Shaping a minibinder against SsrA-binding protein

The target is SsrA-binding protein from Synechococcus sp., which helps rescue stalled bacterial ribosomes.

Target sequence: MAVDPNVKTLVDNRRARFEYDILETYEAGIQLTGTEVKSIRAGKANLQDAFALFRDGEAWLHNLHISPHDTASKVFNHDPTRRRKLLLHRREIDRLRGLVEQKGLTVVPLKLVLNRGWIKAHLGVARGKKLHDKRQAIKERQTQREIQRELKER

The starting binder, with 88 residues in three helices: HVETEEERRQRILREIMETIKERLREAKERFKRVTDPEDREILEEQIEDVEYAIKTFEGYLEYKILLAIAKMLRRIERRLERSERRRQ

Structure prediction before any mutation:
Amino acid sequence: MAVDPNVKTLVDNRRARFEYDILETYEAGIQLTGTEVKSIRAGKANLQDAFALFRDGEAWLHNLHISPHDTASKVFNHDPTRRRKLLLHRREIDRLRGLVEQKGLTVVPLKLVLNRGWIKAHLGVARGKKLHDKRQAIKERQTQREIQRELKER
Amino acid sequence: HVETEEERRQRILREIMETIKERLREAKERFKRVTDPEDREILEEQIEDVEYAIKTFEGYLEYKILLAIAKMLRRIERRLERSERRRQ
């Protein structure tokens, strides 16, 4: 990937490259509100549990957490975890849907960048790494505990 | 037959998914009693998203994906709780 001096990384999902084999990458637009843009420019977003789903000819990014903007009122702020529409070419959506639905792969955001005034998502087509690595086994136990905490509340 | 390490892992993953499915069924029953139109619109969308995620990944279970789906489900449950408090 060539370095473009007009592209600035705003948020990076560094753990994704450790946890997955990244097979392909895509650049997508994201449909954002004004308060979300402000929060992302301040680096106040978390990609760690985010993933894409492809439904009805559209692409959606789920579990992207964008913190509320500090200066906006609670009434005008965004829902921090609402799904966000990804802007991709039709052929890209069709290919990614096939990879997810038919090949058992996952599409995850690797980073959010500022490219010539626009926030873009760099997406990775991901396959889970095998469990021969002891670090992967430890991370899966940590994730299992996180799942238990999430599901403990009713 | 002695269960292999991978077989045990897959059993645990399936058990988690079944827990998620049961919790979603319970959330859908609670959703029937939601009256606020904004809550109903948001919850319907969120429930459909979880249902689609379950369908998409039930053949390829991984811990990170199950965590992601669990977080989606928890958002549904928290909105249900808020909606239920407003009726009281």
């Amino acid at each position: 990937m060539a370095v473009d001096p007009n592209v600035k990384t705003l948020v990076d999902n560094r753990r994704a490259r450790f946890e997955y084999d990244i097979l392909e990458t895509y650049e997508a637009g994201i449909q954002l509100t004004g308060t979300e843009v402000k929060s992302i420019r301040a680096g106040k977003a978390n990609l760690q549990d985010a993933f894409a789903l492809f439904r009805d000819g559209e692409a959606w990014l789920h579990n992207l957490h964008i913190s509320p903007h500090d200066t906006a009122s609670k009434v005008f702020n965004h829902d921090p975890t609402r799904r966000r529409k990804l802007l991709l070419h039709r052929r890209e959506i069709d290919r990614l849907r096939g990879l997810v639905e038919q090949k058992g792969l996952t599409v995850v955001p690797l980073k959010l960048v500022l490219n010539r005034g626009w926030i873009k998502a760099h997406l990775g087509v991901a396959r889970g790494k095998k469990l021969h690595d002891k670090r992967q086994a430890i991370k899966e136990r940590q994730t299992q505990r996180e799942i238990q905490r999430e599901l403990k509340e009713r | 037959h002695v269960e292999t390490e991978e077989e045990r892992r897959q059993r645990i993953l399936r058990e988690i998914m079944e827990t998620i499915k049961e919790r979603l069924r319970e959330a859908k029953e609670r959703f029937k009693r939601v009256t606020d139109p904004e809550d109903r619109e948001i919850l319907e969308e969120q429930i459909e998203d979880v249902e689609y995620a379950i369908k998409t990944f039930e053949g390829y279970l991984e811990y990170k994906i199950l965590l992601a789906i669990a977080k989606m489900l928890r958002r549904i449950e928290r909105r249900l709780e808020r909606s239920e408090r407003r009726r009281q």

The site has two parts. The target's strands present a hydrophobic patch around F51 and L53, bordered by charged residues such as D49, R55 and R83. Beside them, a target helix offers E140, I147 and L151.

All structures and binding effects here are computed rather than measured. Each mutant is built on and compared with the reference, the best design so far.

Problem: Does the D49I, Y60K, L67F mutant hold the target as well as the starting design?

Solution: No, it is predicted to hold less well. Isoleucine at binder position 49 still touches target H62 and R83, but loses the salt bridges to R55 and R83, a plausible cost. The other swaps keep their old partners.

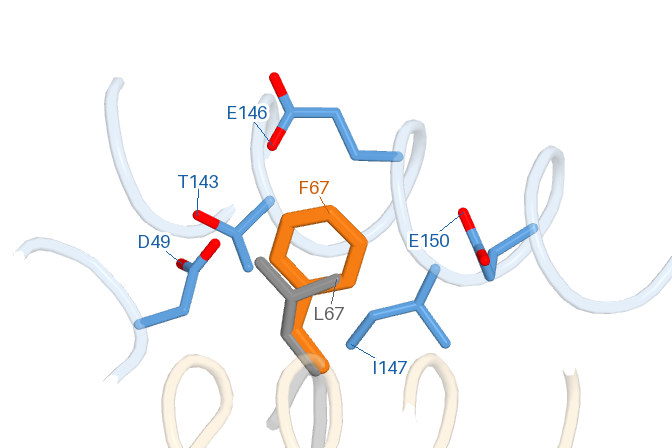
L67F near target T143, E146 and I147, with the old side chain gray, the new one orange and target residues blue. Only one of the repeated predictions is pictured each time, with dashes for its possible hydrogen bonds; the discussion ignores those that don't recur across predictions.

Problem: Would you expect I12Y, F57V and K64Y to loosen the hold?

Solution: Yes, the predicted hold loosens greatly. Binder F57 rests on target F51, L53 and V100, which the shorter valine no longer reliably reaches. Binder Y64 trades salt bridges to target E19 and D49 for packing and backbone hydrogen bonds. A new hydrogen bond from binder Y12 to target Q148 apparently cannot compensate.

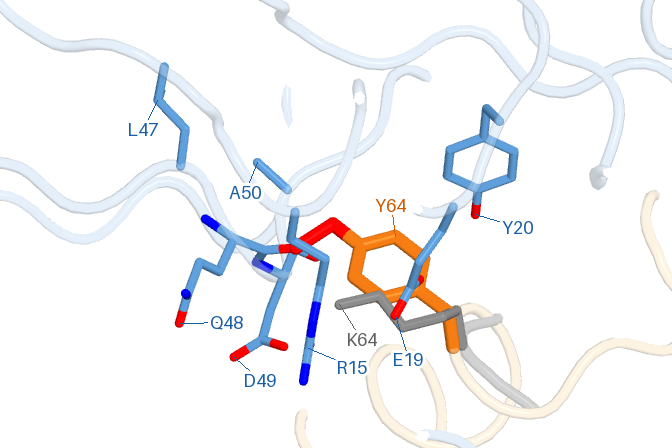
K64Y among target R15, E19, Y20, Q48 and D49.

Problem: Describe how the R23V, Y52D, A53V, L67P mutant binds compared with the reference.

Solution: It is predicted to bind more weakly, in a shifted pose. Y52D exchanges ring packing along the target strand for a salt bridge to R55. Binder V53 meets target F51 instead of L53, while binder V23 only grazes target L151. L67P loses target E146 and I147, and proline may also distort the third helix.

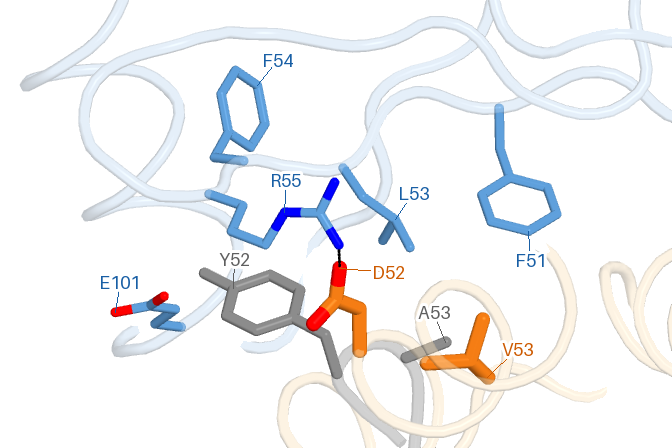
Y52D and A53V beside target F51, L53, F54 and R55.

Problem: Does the R9K, E48Y, Y52I mutant hold on as well as before?

Solution: Yes, about as well in the model, so the reference stays. Binder K9 preserves the salt bridge to target E140. Y52I loses hydrogen bonds to target F54 and E101, and E48Y loses a salt bridge to target R55. Both new side chains lie against that arginine, which may offset the losses.

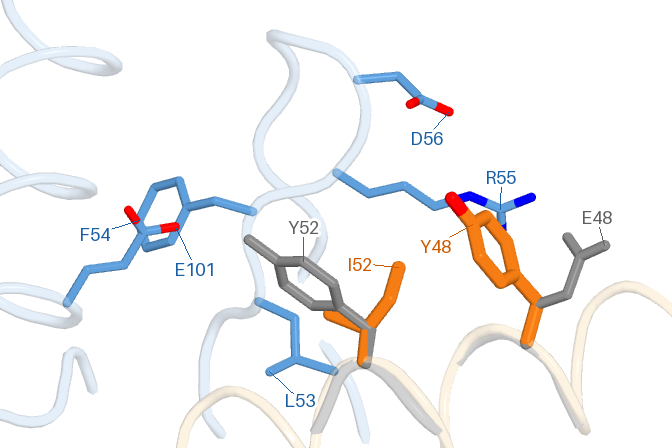
Y52I and E48Y near target F54, R55 and E101.

Problem: Would you expect E48Y, T56W and Y63Q to loosen the hold?

Solution: Yes, the predicted hold is far weaker. No reliable pose emerges, so the new contacts are unknown. Tryptophan may be too bulky near target V100, and glutamine may poorly replace a ring resting on target E140, T143 and Q144.

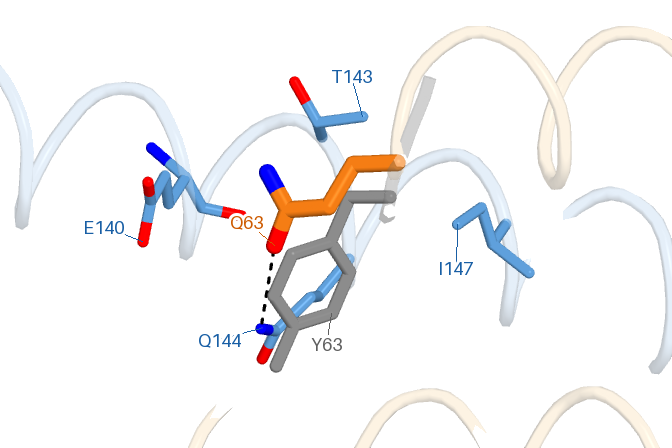
The Y63Q site with target E140, T143 and Q144.

Problem: Describe how the R23K, A68Q mutant binds compared with the reference.

Solution: It is predicted to bind more tightly and becomes the reference. On the binder's third helix, Q68 keeps alanine's contacts with target F51 and N63 and adds a hydrogen bond to the backbone of target D49. Binder K23 still holds target L151, without the old arginine's closeness to positively charged target R154. Either swap could help.

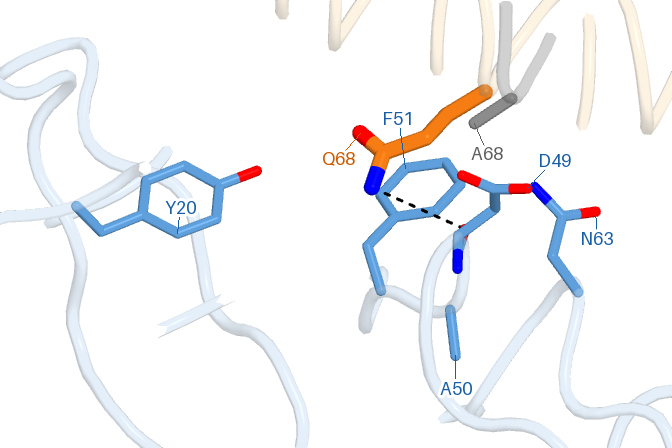
A68Q beside target D49, F51 and N63.

Problem: Does the T19E, E45Q, Y63F, Q68M mutant hold on as well as this reference?

Solution: Yes, its predicted hold is similar, and the swaps are not kept. Binder M68 stays on target F51 but gives up glutamine's hydrogen bond, while T19E adds one to target Q148. E45Q turns a salt bridge with target R83 into a hydrogen bond, and Y63F preserves the ring's packing. Gains and losses may cancel.

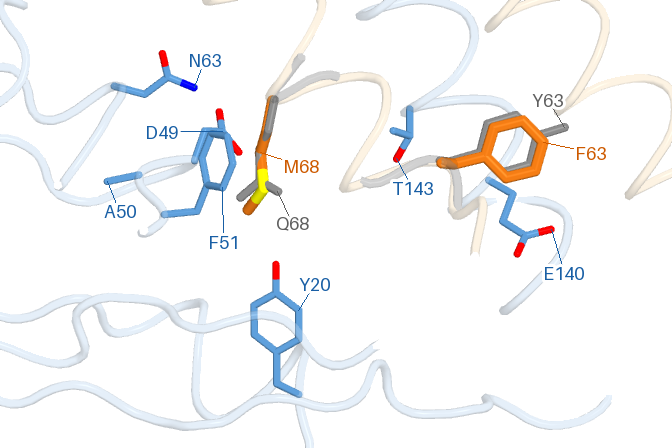
Q68M and Y63F with target D49, F51, E140 and T143.

Problem: Would you expect L67Q, Q68T and R74H to loosen the hold?

Solution: Yes, the computed hold loosens sharply. R74H loses a salt bridge to target E150. L67Q hydrogen-bonds to target E146 but puts a polar group against hydrophobic I147. Binder T68 still bonds to target D49 and N63, so the other swaps look the likelier causes.

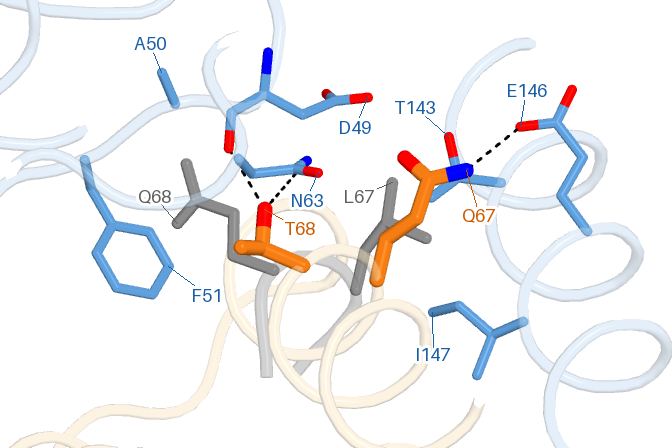
L67Q and Q68T near target D49, N63, E146 and I147.

Problem: Describe how the R9Y, K64R, R74Y, E81Y mutant compares with the reference.

Solution: It is predicted to bind far more weakly, and the pose moves. The tyrosines forfeit salt bridges to target E140, E150 and K152. K64R keeps its charge but pairs with target E19 and D133 instead of E19 and D49, which could be a cause or a consequence of the shift.

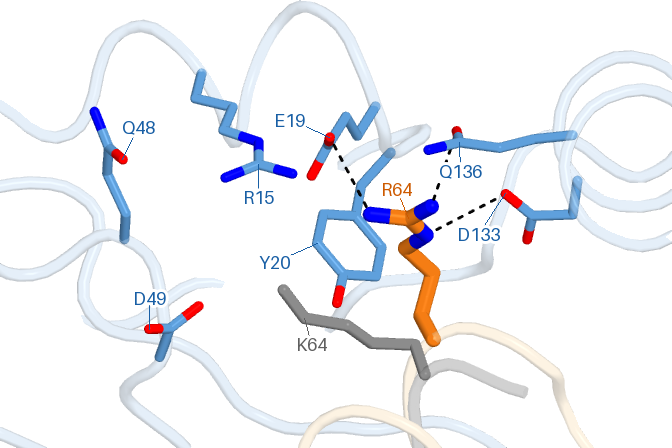
K64R among target E19, Y20, D49 and D133.

Problem: Does the T19K, E45Q, K64E, M72S mutant hold on as well as before?

Solution: No, its modelled hold is much weaker. K64E finds target R15 and K139, but abandons target D49 and places a negative charge beside target E19. M72S trades packing on target F51 and H62 for a hydrogen bond to N63. These costs probably outweigh binder K19's new salt bridge to target E153. Binder Q45 stays on target R83.

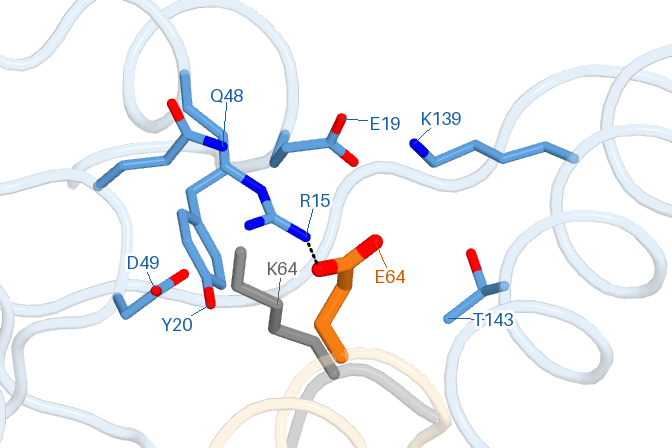
K64E near target R15, E19, D49 and K139.

Problem: Would you expect I42T, E48S, Y63F and R75N to loosen the hold?

Solution: No, they are predicted to tighten it, and this mutant becomes the reference. Binder S48 hydrogen-bonds to target R55 in place of a salt bridge, and binder F63 sits on the target helix as tyrosine does. R75N keeps target T81 but releases N63, while binder position 42 has no lasting contact either way. These contacts do not clearly explain the gain.

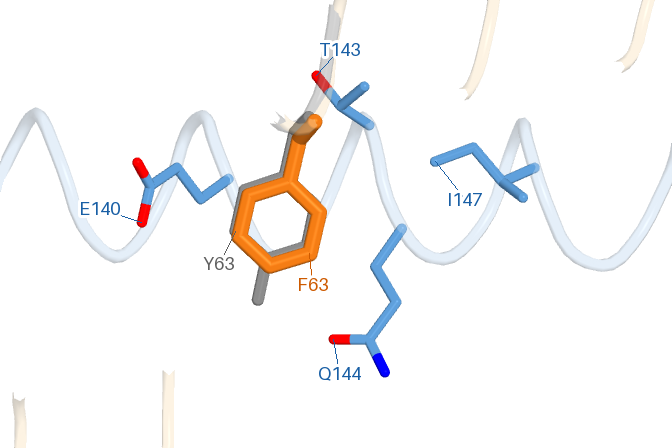
Y63F against target E140, T143 and Q144.

Problem: Describe how the E45Q, S48D, Q68F, R79W mutant binds compared with the reference.

Solution: Its predicted binding is weaker. Binder F68 reaches target V108 but cannot make glutamine's hydrogen bond to the target D49 backbone. R79W and E45Q surrender salt bridges to target D79 and R83, although S48D forms one with target R55. The extra packing seems a poor exchange for the lost polar contacts.

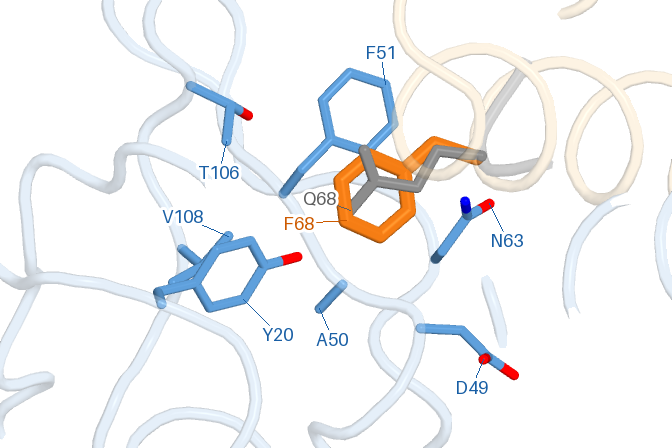
Q68F beside target D49, F51 and V108.

Problem: Does the T19K, E45Q, Y60H mutant hold on as well as before?

Solution: Yes, and slightly better in the prediction, so it becomes the reference. In a binder loop, H60 stays against target G104 without tyrosine's hydrogen bond to the V100 backbone. Binder Q45 hydrogen-bonds to target R83 in place of a salt bridge, and binder K19 largely lets go of target L151. The small gain has no obvious source.

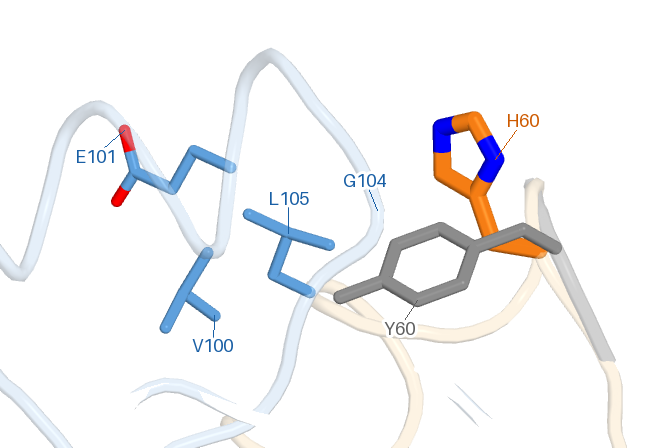
Y60H near target V100 and G104.

Problem: Would you expect F63W, K64L and A70F to loosen the hold?

Solution: Yes, it is predicted to loosen. Binder W63 adds a hydrogen bond to target E140, and binder F70 spreads across target I147, E150, L151 and R154. But K64L removes the salt bridges to target E19 and D49, and binder I16 loses target I147. Lost charge pairing and crowding may both contribute.

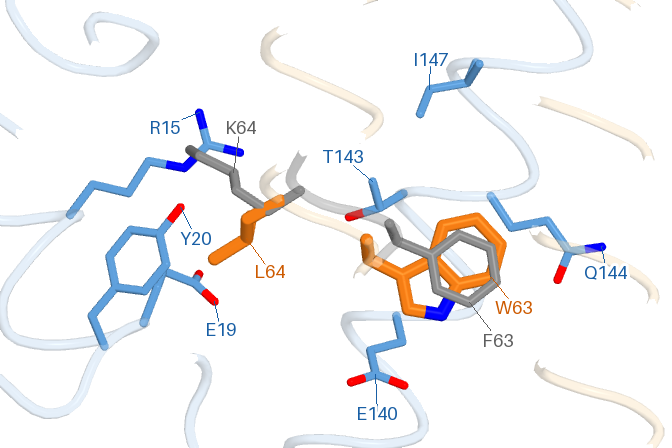
K64L and F63W with target E19, Y20, E140 and Q144.

Problem: Describe how the I16V, D49E, H60Q mutant binds compared with the reference.

Solution: It is predicted to bind much as the reference does, and is not kept. Binder E49 preserves the salt bridges to target R55 and R83, suggesting that charge matters more than length here. Binder V16 still reaches target I147, while binder Q60 only brushes target K103 and G104.

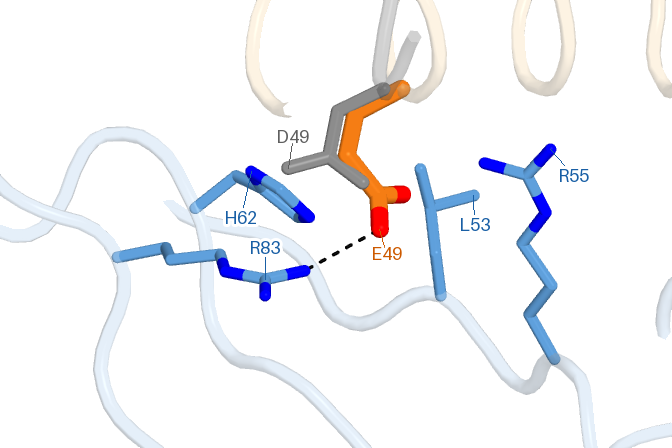
D49E beside target R55, H62 and R83.

The best design carries T19K, R23K, I42T, E45Q, E48S, Y60H, Y63F, A68Q and R75N. It is predicted to bind far better than the start, with a confidently modelled interface.

Final sequence: HVETEEERRQRILREIMEKIKEKLREAKERFKRVTDPEDRETLEQQISDVEYAIKTFEGHLEFKILLQIAKMLRNIERRLERSERRRQ

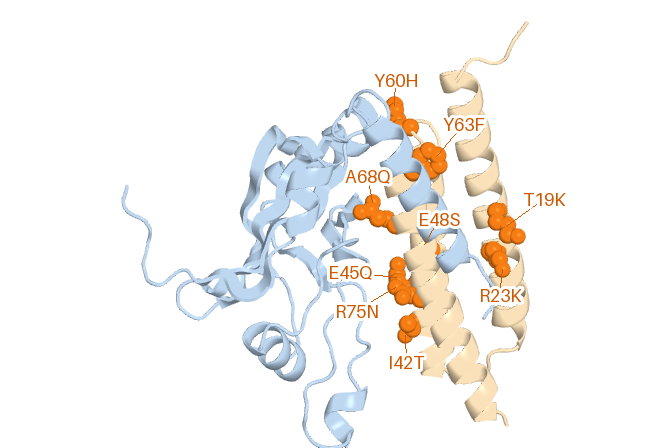
The final complex, with the target pale blue, the binder pale orange and side chains that differ from the start as orange spheres.

Because swaps come in groups, lessons about single positions are inferences. The predictions favor an acid at binder position 49, facing target R55 and R83, and lysine at binder position 64, facing target E19 and D49. They also favor hydrophobic cover, with binder F57 and M72 near the strands and binder F63 and L67 along the target helix. At binder position 68, glutamine combines packing with a hydrogen bond to the target backbone, though methionine appears tolerated.

The predictions disfavor mutants that replace binder K64 or L67, shrink F57 or M72, or strip the charge from R74. Added aromatic bulk does not appear to make up for such losses.